Side-chain substitutions in a nanobody directed at the HPr domain of DhaM

The target is the HPr domain of DhaM, the phosphoryl donor subunit of the PEP-dependent dihydroxyacetone kinase of Pantoea ananatis.

Target sequence: ARSVTVTIRNHHGLHVRPASRLVAALAGMNADLVLEKQGQCVKPDSLNQIALLQVRCHDAVTLSASGPDAERALAAFESLAAEDFGEH

Starting nanobody, numbered sequentially along the chain: QVQLVESGGGVVQPGRSLRLSCAASGFLSSFYSVGWYRQAPGKQRELVARIFTKDGDTNYADSVKGRFTISRDNSKNTMYLQMNSLKPEDTAVYYCAALEPRGDSVFYAHWGQGTQVTVSS

Predicted complex (target, then binder):
Amino acid sequence: ARSVTVTIRNHHGLHVRPASRLVAALAGMNADLVLEKQGQCVKPDSLNQIALLQVRCHDAVTLSASGPDAERALAAFESLAAEDFGEH
Amino acid sequence: QVQLVESGGGVVQPGRSLRLSCAASGFLSSFYSVGWYRQAPGKQRELVARIFTKDGDTNYADSVKGRFTISRDNSKNTMYLQMNSLKPEDTAVYYCAALEPRGDSVFYAHWGQGTQVTVSS
């Protein structure tokens, strides 16, 4: 399996709106997920968890995944990041 | 108190191999995941490889995929990183880490003190 690393381009980082879209995109997946920045790890299952990473513009963020939906979770993360989490 | 101790680092020529070991004082099977990170001078710490303990799935950084292999031996409470085809850009301090679940959705990370790997001619 693989991990996926993306660089965050959102001017205000993974603030409430992009973080909410990430939580929603990963919701309900049968997978163990670890989202991390520079070794600090969270489960990406709530806004509060993602906020702990204090992700800013230009930060690299990595998702690791295991389980039946691991590939779907990684693809969803990569696809959402390519759209800057719905912000232009 | 969980302690993680890395060993096996050293100075090697490009193209050679090294095997890192990480001995744990607690049971490796009790963590959510275990893995290796590295930090080169002037760079941020990055994930190299991870094992999810529940089903043994592994994740690798793109830069090491195909060259490095993470493994564990639960009977010895030890995990390993086999590093083949080493390149100068692999030069870094390597840390083992174990991710402990603490309550719902919260992790506590245990870190080793690190072992130096230097790849140079």
């Amino acid at each position: 399996a693989r991990s996926v690393t993306v660089t965050i381009r959102n001017h205000h980082g993974l603030h409430v709106r992009p973080a909410s879209r990430l939580v929603a995109a990963l919701a309900g997946m049968n997978a163990d997920l670890v989202l991390e920045k520079q070794g600090q790890c969270v489960k990406p299952d709530s806004l509060n968890q993602i906020a702990l990473l204090q992700v800013r513009c230009h930060d690299a963020v990595t998702l690791s995944a295991s389980g039946p939906d691991a590939e779907r979770a990684l693809a969803a993360f990569e696809s959402l990041a390519a759209e800057d989490f719905g912000e232009h | 108190q969980v302690q993680l101790v890395e060993s096996g680092g050293g100075v090697v020529q490009p193209g050679r191999s090294l095997r890192l070991s990480c001995a744990a004082s607690g049971f490796l099977s009790s963590f959510y995941s275990v893995g290796w990170y590295r930090q080169a001078p002037g760079k941020q710490r990055e994930l190299v490889a991870r094992i999810f303990t529940k089903d043994g799935d592994t994740n690798y950084a793109d830069s090491v995929k195909g060259r490095f292999t993470i493994s564990r031996d639960n009977s010895k409470n030890t995990m390993y990183l086999q590093m083949n085809s080493l390149k100068p850009e692999d030069t870094a301090v390597y840390y083992c880490a174990a991710l402990e679940p603490r309550g719902d959705s919260v992790f506590y990370a245990h870190w080793g003190q690190g072992t130096q790997v230097t790849v140079s001619s």

All structures and binding outcomes described here come from computation, and none has been measured.

1. The first mutant is N59W/V106F/F107L. In the parent, here the starting nanobody, Asn59 of CDR2 lies against target Ser64 and hydrogen-bonds to the Ala65 backbone. In CDR3, Val106 grazes target Gln49, and Phe107 covers target Val34, Cys41, Val42 and Lys43. The mutant is expected to be a much weaker binder. Trp59 turns to target residues Ala1 to Ser3, Phe106 meets target Gln49 and Leu52, and Leu107 retains only target Val42 and Lys43. Losing the Ala65 bond or the ring at 107 could be costly, but the effects cannot be separated.

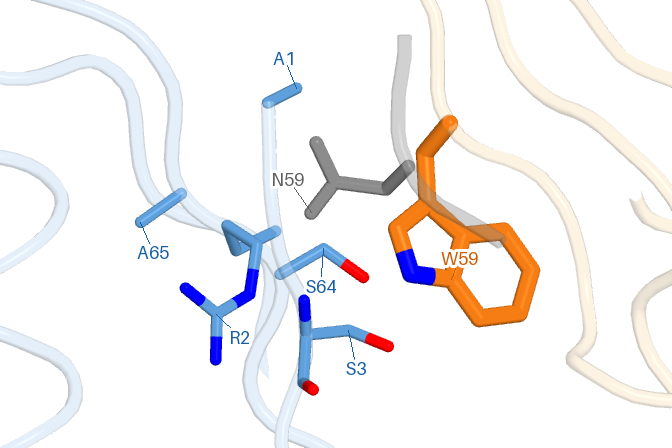
N59W near target Ala1, Arg2, Ser3, Ser64 and Ala65, with the old side chain gray, the new one orange and target residues blue. These views use one predicted model apiece and draw its polar contacts as dashes; some don't hold up in repeat predictions, and the text doesn't count them.

2. N59F changes only the asparagine that contacts target Ser64 and Ala65. The result is a large predicted loss. No reliable binding geometry emerges, so new contacts cannot be assigned. A phenyl ring is bulkier than an amide and cannot replace its hydrogen bond, and either difference may matter.

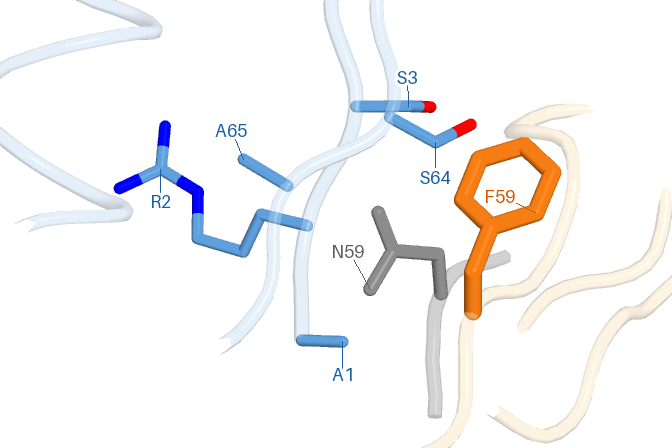
N59F with target Ala1, Arg2, Ser3, Ser64 and Ala65.

3. L99F/V106Q/F107Y alters CDR3, where Leu99 rests on target Val34 and Cys41, Val106 brushes target Gln49, and Phe107 spans target Val34 and Cys41 to Lys43. Together the substitutions are expected to reduce affinity. Phe99 and Tyr107 keep target Cys41 but both lose Val34, while Gln106 makes only glancing contacts. The larger side chains may fit this strand surface less well, although none can be blamed individually.

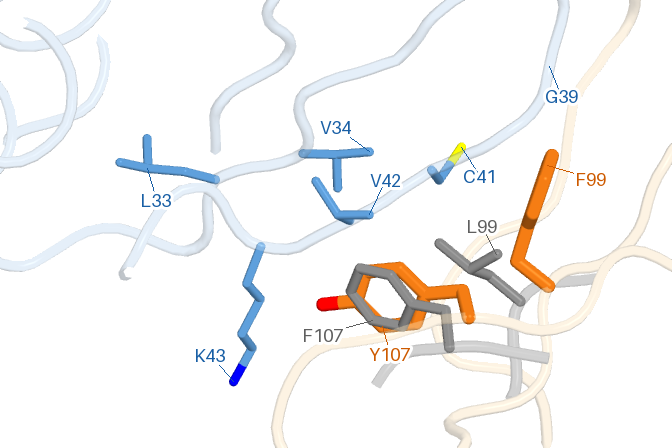
F107Y and L99F with target Leu33, Val34, Gly39, Cys41, Val42 and Lys43.

4. L99H replaces just the leucine that lies on target Val34 and Cys41. This substitution is predicted to stabilize the complex, and the mutant becomes the parent. His99 stays against target Cys41 and hydrogen-bonds to the Gly39 backbone. Binder Phe107 gains a main-chain bond with target Cys41, and framework Gln44 reaches the backbone of target Ala60. Imidazole offers both a flat packing surface and polar nitrogens, and the new bonds apparently outweigh the reduced coverage of target Val34.

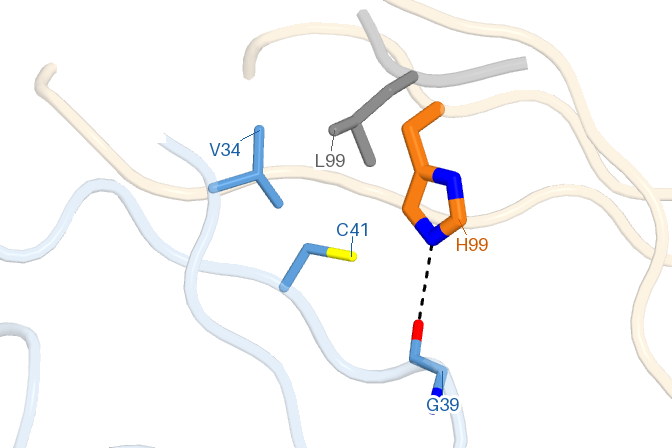
L99H with target Val34, Gly39 and Cys41.

5. D104P puts proline in place of a CDR3 aspartate that has no lasting contact with the target. Predicted affinity is essentially unchanged, and the parent is kept. Pro104 only skims target Lys43, and the recently gained bonds to target Cys41 and Ala60 disappear. Proline may stiffen the loop enough to compensate, but the contacts do not establish this.

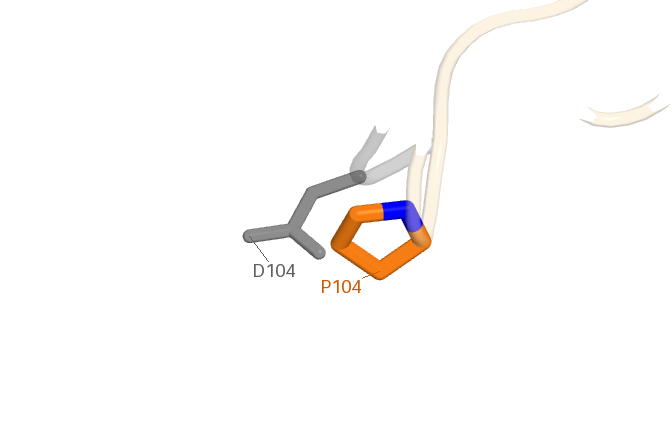
D104P, with no target residue close enough to be drawn.

6. Y32E/R50M/F52S spans CDR1 and CDR2. Binder Tyr32 contacts target Asp32, Val34 and Lys43. Arg50 forms a salt bridge with target Glu36 and a hydrogen bond with Ser64, while Phe52 lies across target Asp32, Val34 and Ser64 to Ser66. The combination is predicted to destabilize the complex severely, and the nanobody can no longer be placed with confidence. Removing broad aromatic surfaces and a complementary charge together probably undermines the interface, though the share of each is unknown.

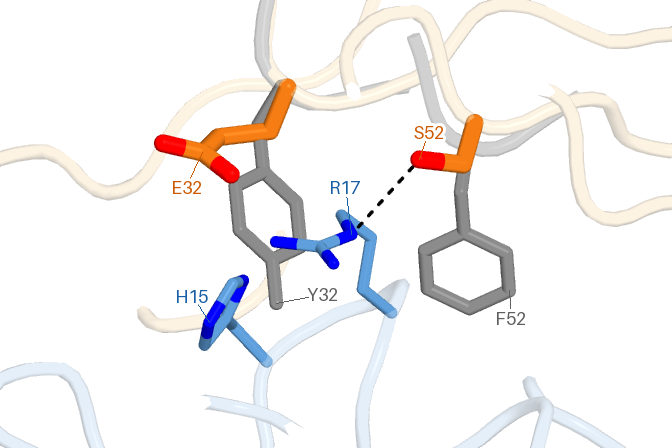
F52S and Y32E with target His15 and Arg17, the parent laid onto the mutant's pose.

7. N59Y replaces the asparagine that, in this parent, touches target Arg2 and Ser64 and bonds to the Ala65 backbone. The mutant is expected to be a weaker binder. Tyr59 instead lies against target Ser3 and hydrogen-bonds to Thr5. The nanobody shifts, and its Tyr32 loses packing against target Asp32 and Lys43. A hydrogen bond made elsewhere by a longer side chain seems a poor substitute for the original.

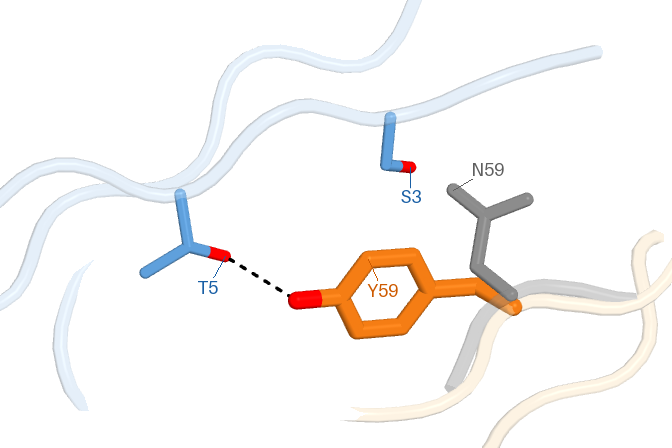
N59Y with target Ser3 and Thr5, the parent laid onto the mutant's pose.

8. V106L lengthens a CDR3 residue that lightly touches target Cys41, Val42, Gln49 and Leu52. It is expected to reduce affinity sharply. Leu106 packs no more closely, and the nanobody moves, with the same contact changes elsewhere as in the preceding mutant. Valine's branching near the backbone may help shape the loop, but its faint contacts do not explain so large an effect.

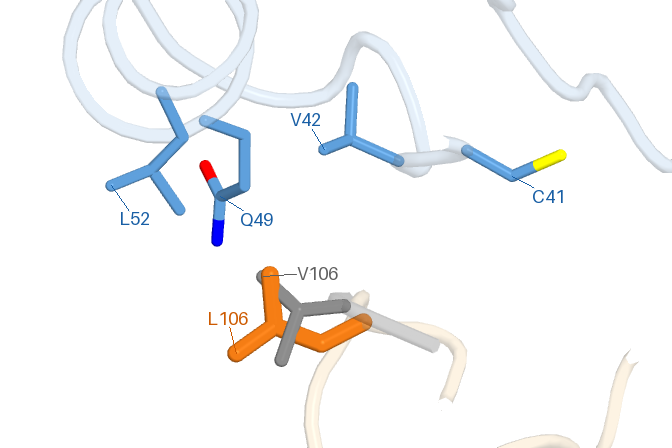
V106L with target Cys41, Val42, Gln49 and Leu52.

9. V34I/R102E/S105G changes CDR1 and CDR3. The binder's Val34 and Arg102 have no persistent target contacts, whereas Ser105 touches target Lys43 and Gln49, bonds to Asp45, and pairs with the Lys43 backbone. There is a slight predicted gain, and all three substitutions pass into the parent. Gly105 keeps only the backbone pairing, and Ile34 and Glu102 remain out of contact. The serine side chain thus appears dispensable in this setting, but the contacts do not reveal the source of the gain.

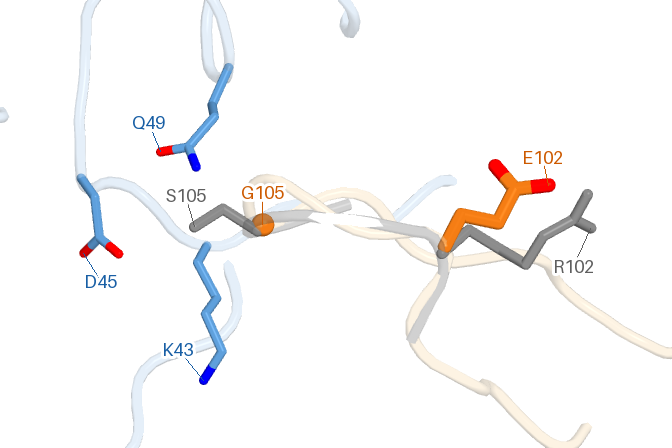
S105G and R102E with target Lys43, Asp45 and Gln49.

10. N59M puts a flexible, nonpolar chain where asparagine meets target Arg2, Ser64 and the Ala65 backbone. The outcome is a predicted loss. Met59 spreads over target Ala1, Arg2, Ser3 and Ser64 without the Ala65 bond, and binder Arg50 loses its hold on target Ser64. Since methionine falls short as the aromatic residues do, the site probably favors a compact side chain able to bond to that backbone.

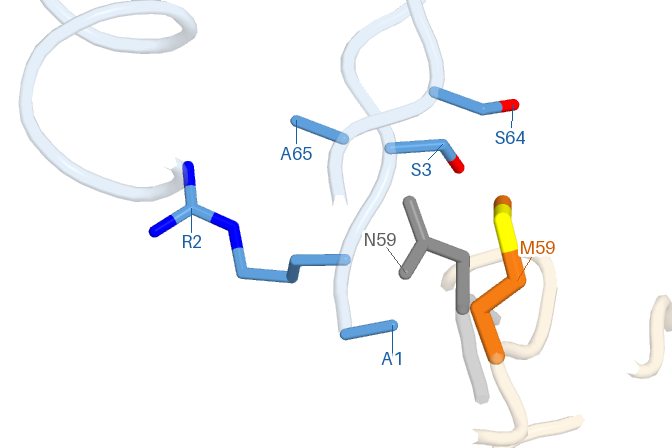
N59M with target Ala1, Arg2, Ser3, Ser64 and Ala65.

11. Y32S removes the CDR1 tyrosine that lies on target Asp32, Val34 and Lys43 and hydrogen-bonds to the lysine. The mutant is expected to bind about as well as the parent, which is retained. Ser32 makes no steady contact, but the nanobody shifts so that its Asp55 and Asp57 form salt bridges with target Arg2. These may offset the lost packing.

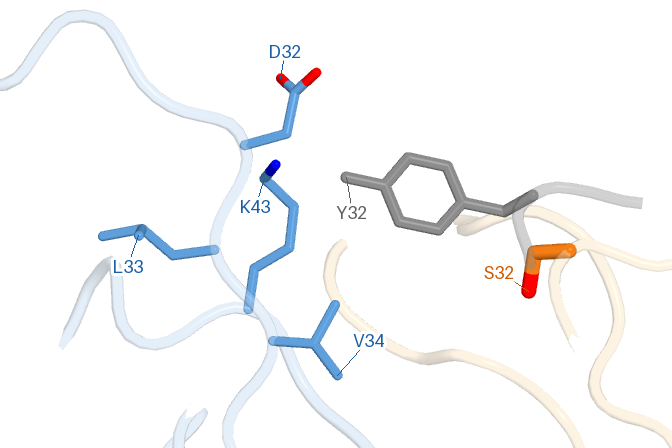
Y32S with target Asp32, Leu33, Val34 and Lys43.

12. Y108K replaces a CDR3 tyrosine that has no regular partner on the target. It is expected to enhance affinity slightly and is carried forward. Lys108 also stays out of contact. Framework Gln44 gains a hydrogen bond to target Gln38, and binder Arg45 settles against the same residue, while Tyr32 loses its packing against target Lys43. Any benefit is presumably indirect.

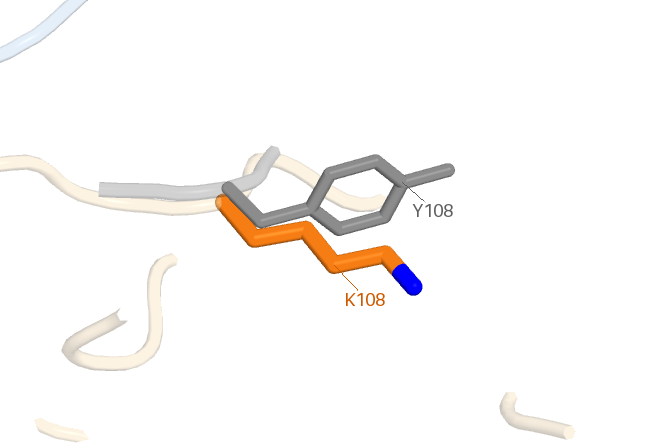
Y108K, with no target residue near enough to be drawn.

13. H99I places a branched hydrocarbon where histidine touches target Cys41 and bonds to the Gly39 backbone. The substitution is predicted to destabilize the complex. Ile99 preserves the Cys41 contact but cannot make the hydrogen bond, and the binding geometry shifts. As with the original leucine, nonpolar packing alone appears to be worth less here than packing combined with a bond to Gly39.

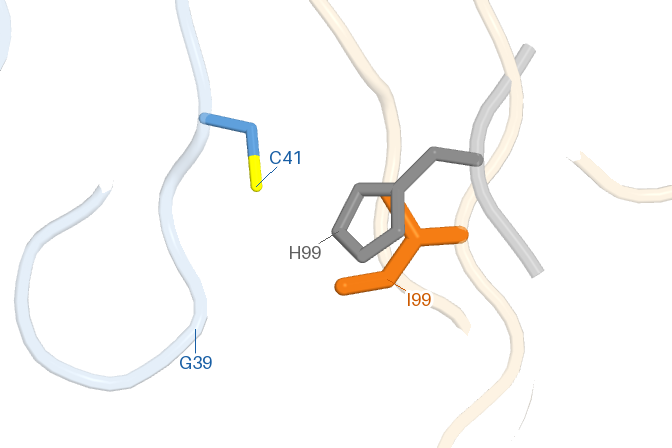
H99I with target Gly39 and Cys41.

14. H99Y exchanges the same histidine, with its contacts to target Gly39 and Cys41, for a larger polar ring. Predicted affinity stays about level, and the parent keeps histidine. Tyr99 lies against both target residues and preserves the bond to the Gly39 backbone. This supports the inference that the bond matters more than the exact ring supplying it.

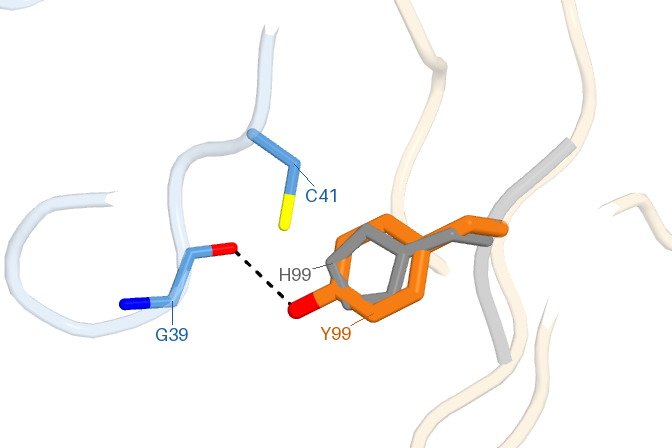
H99Y with target Gly39 and Cys41.

The best design overall is mutant 12, which carries V34I/L99H/R102E/S105G/Y108K. Its interface is modelled with confidence, and it is expected to be a much stronger binder than the starting nanobody.

Final sequence: QVQLVESGGGVVQPGRSLRLSCAASGFLSSFYSIGWYRQAPGKQRELVARIFTKDGDTNYADSVKGRFTISRDNSKNTMYLQMNSLKPEDTAVYYCAAHEPEGDGVFKAHWGQGTQVTVSS

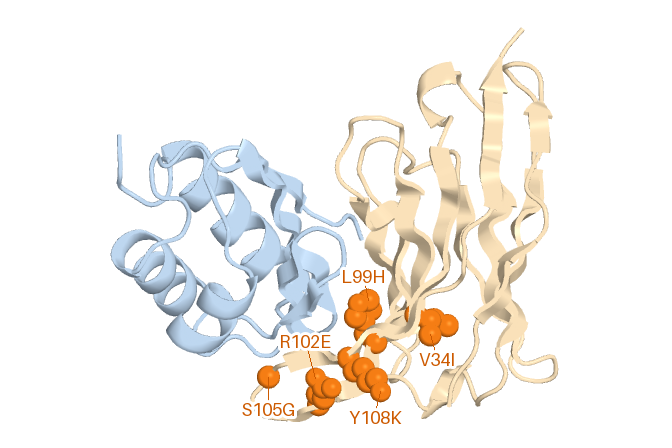
The whole final complex, with the target pale blue, the binder pale orange and the side chains that differ from the start as orange spheres.

Against this target, the predictions favor a binder that hydrogen-bonds to exposed backbone while covering the neighboring strands. Binder position 99 does best with a polar ring, histidine or tyrosine, that reaches target Gly39 and rests on Cys41. Position 59 favors the short amide of asparagine, bonded to target Ala65. Main-chain pairing complements these side chains, joining binder Gly105 and Phe107 to target Lys43 and Cys41, and binder Thr58 and Tyr60 to the target's amino terminus.

In the final model, binder Phe52 and Phe107 provide broad aromatic packing, and Arg50 and Lys54 balance the charges of target Glu36 and Asp32, although no mutant tests these residues singly. The framework also participates, with Tyr37 at target Glu36 and Gln44 and Arg45 at target Gln38. Binder positions 32 and 104 tolerate serine and proline, respectively. The predictions disfavor large side chains at 59, purely nonpolar ones at 99, leucine in place of Val106, and the joint removal of Tyr32, Arg50 and Phe52.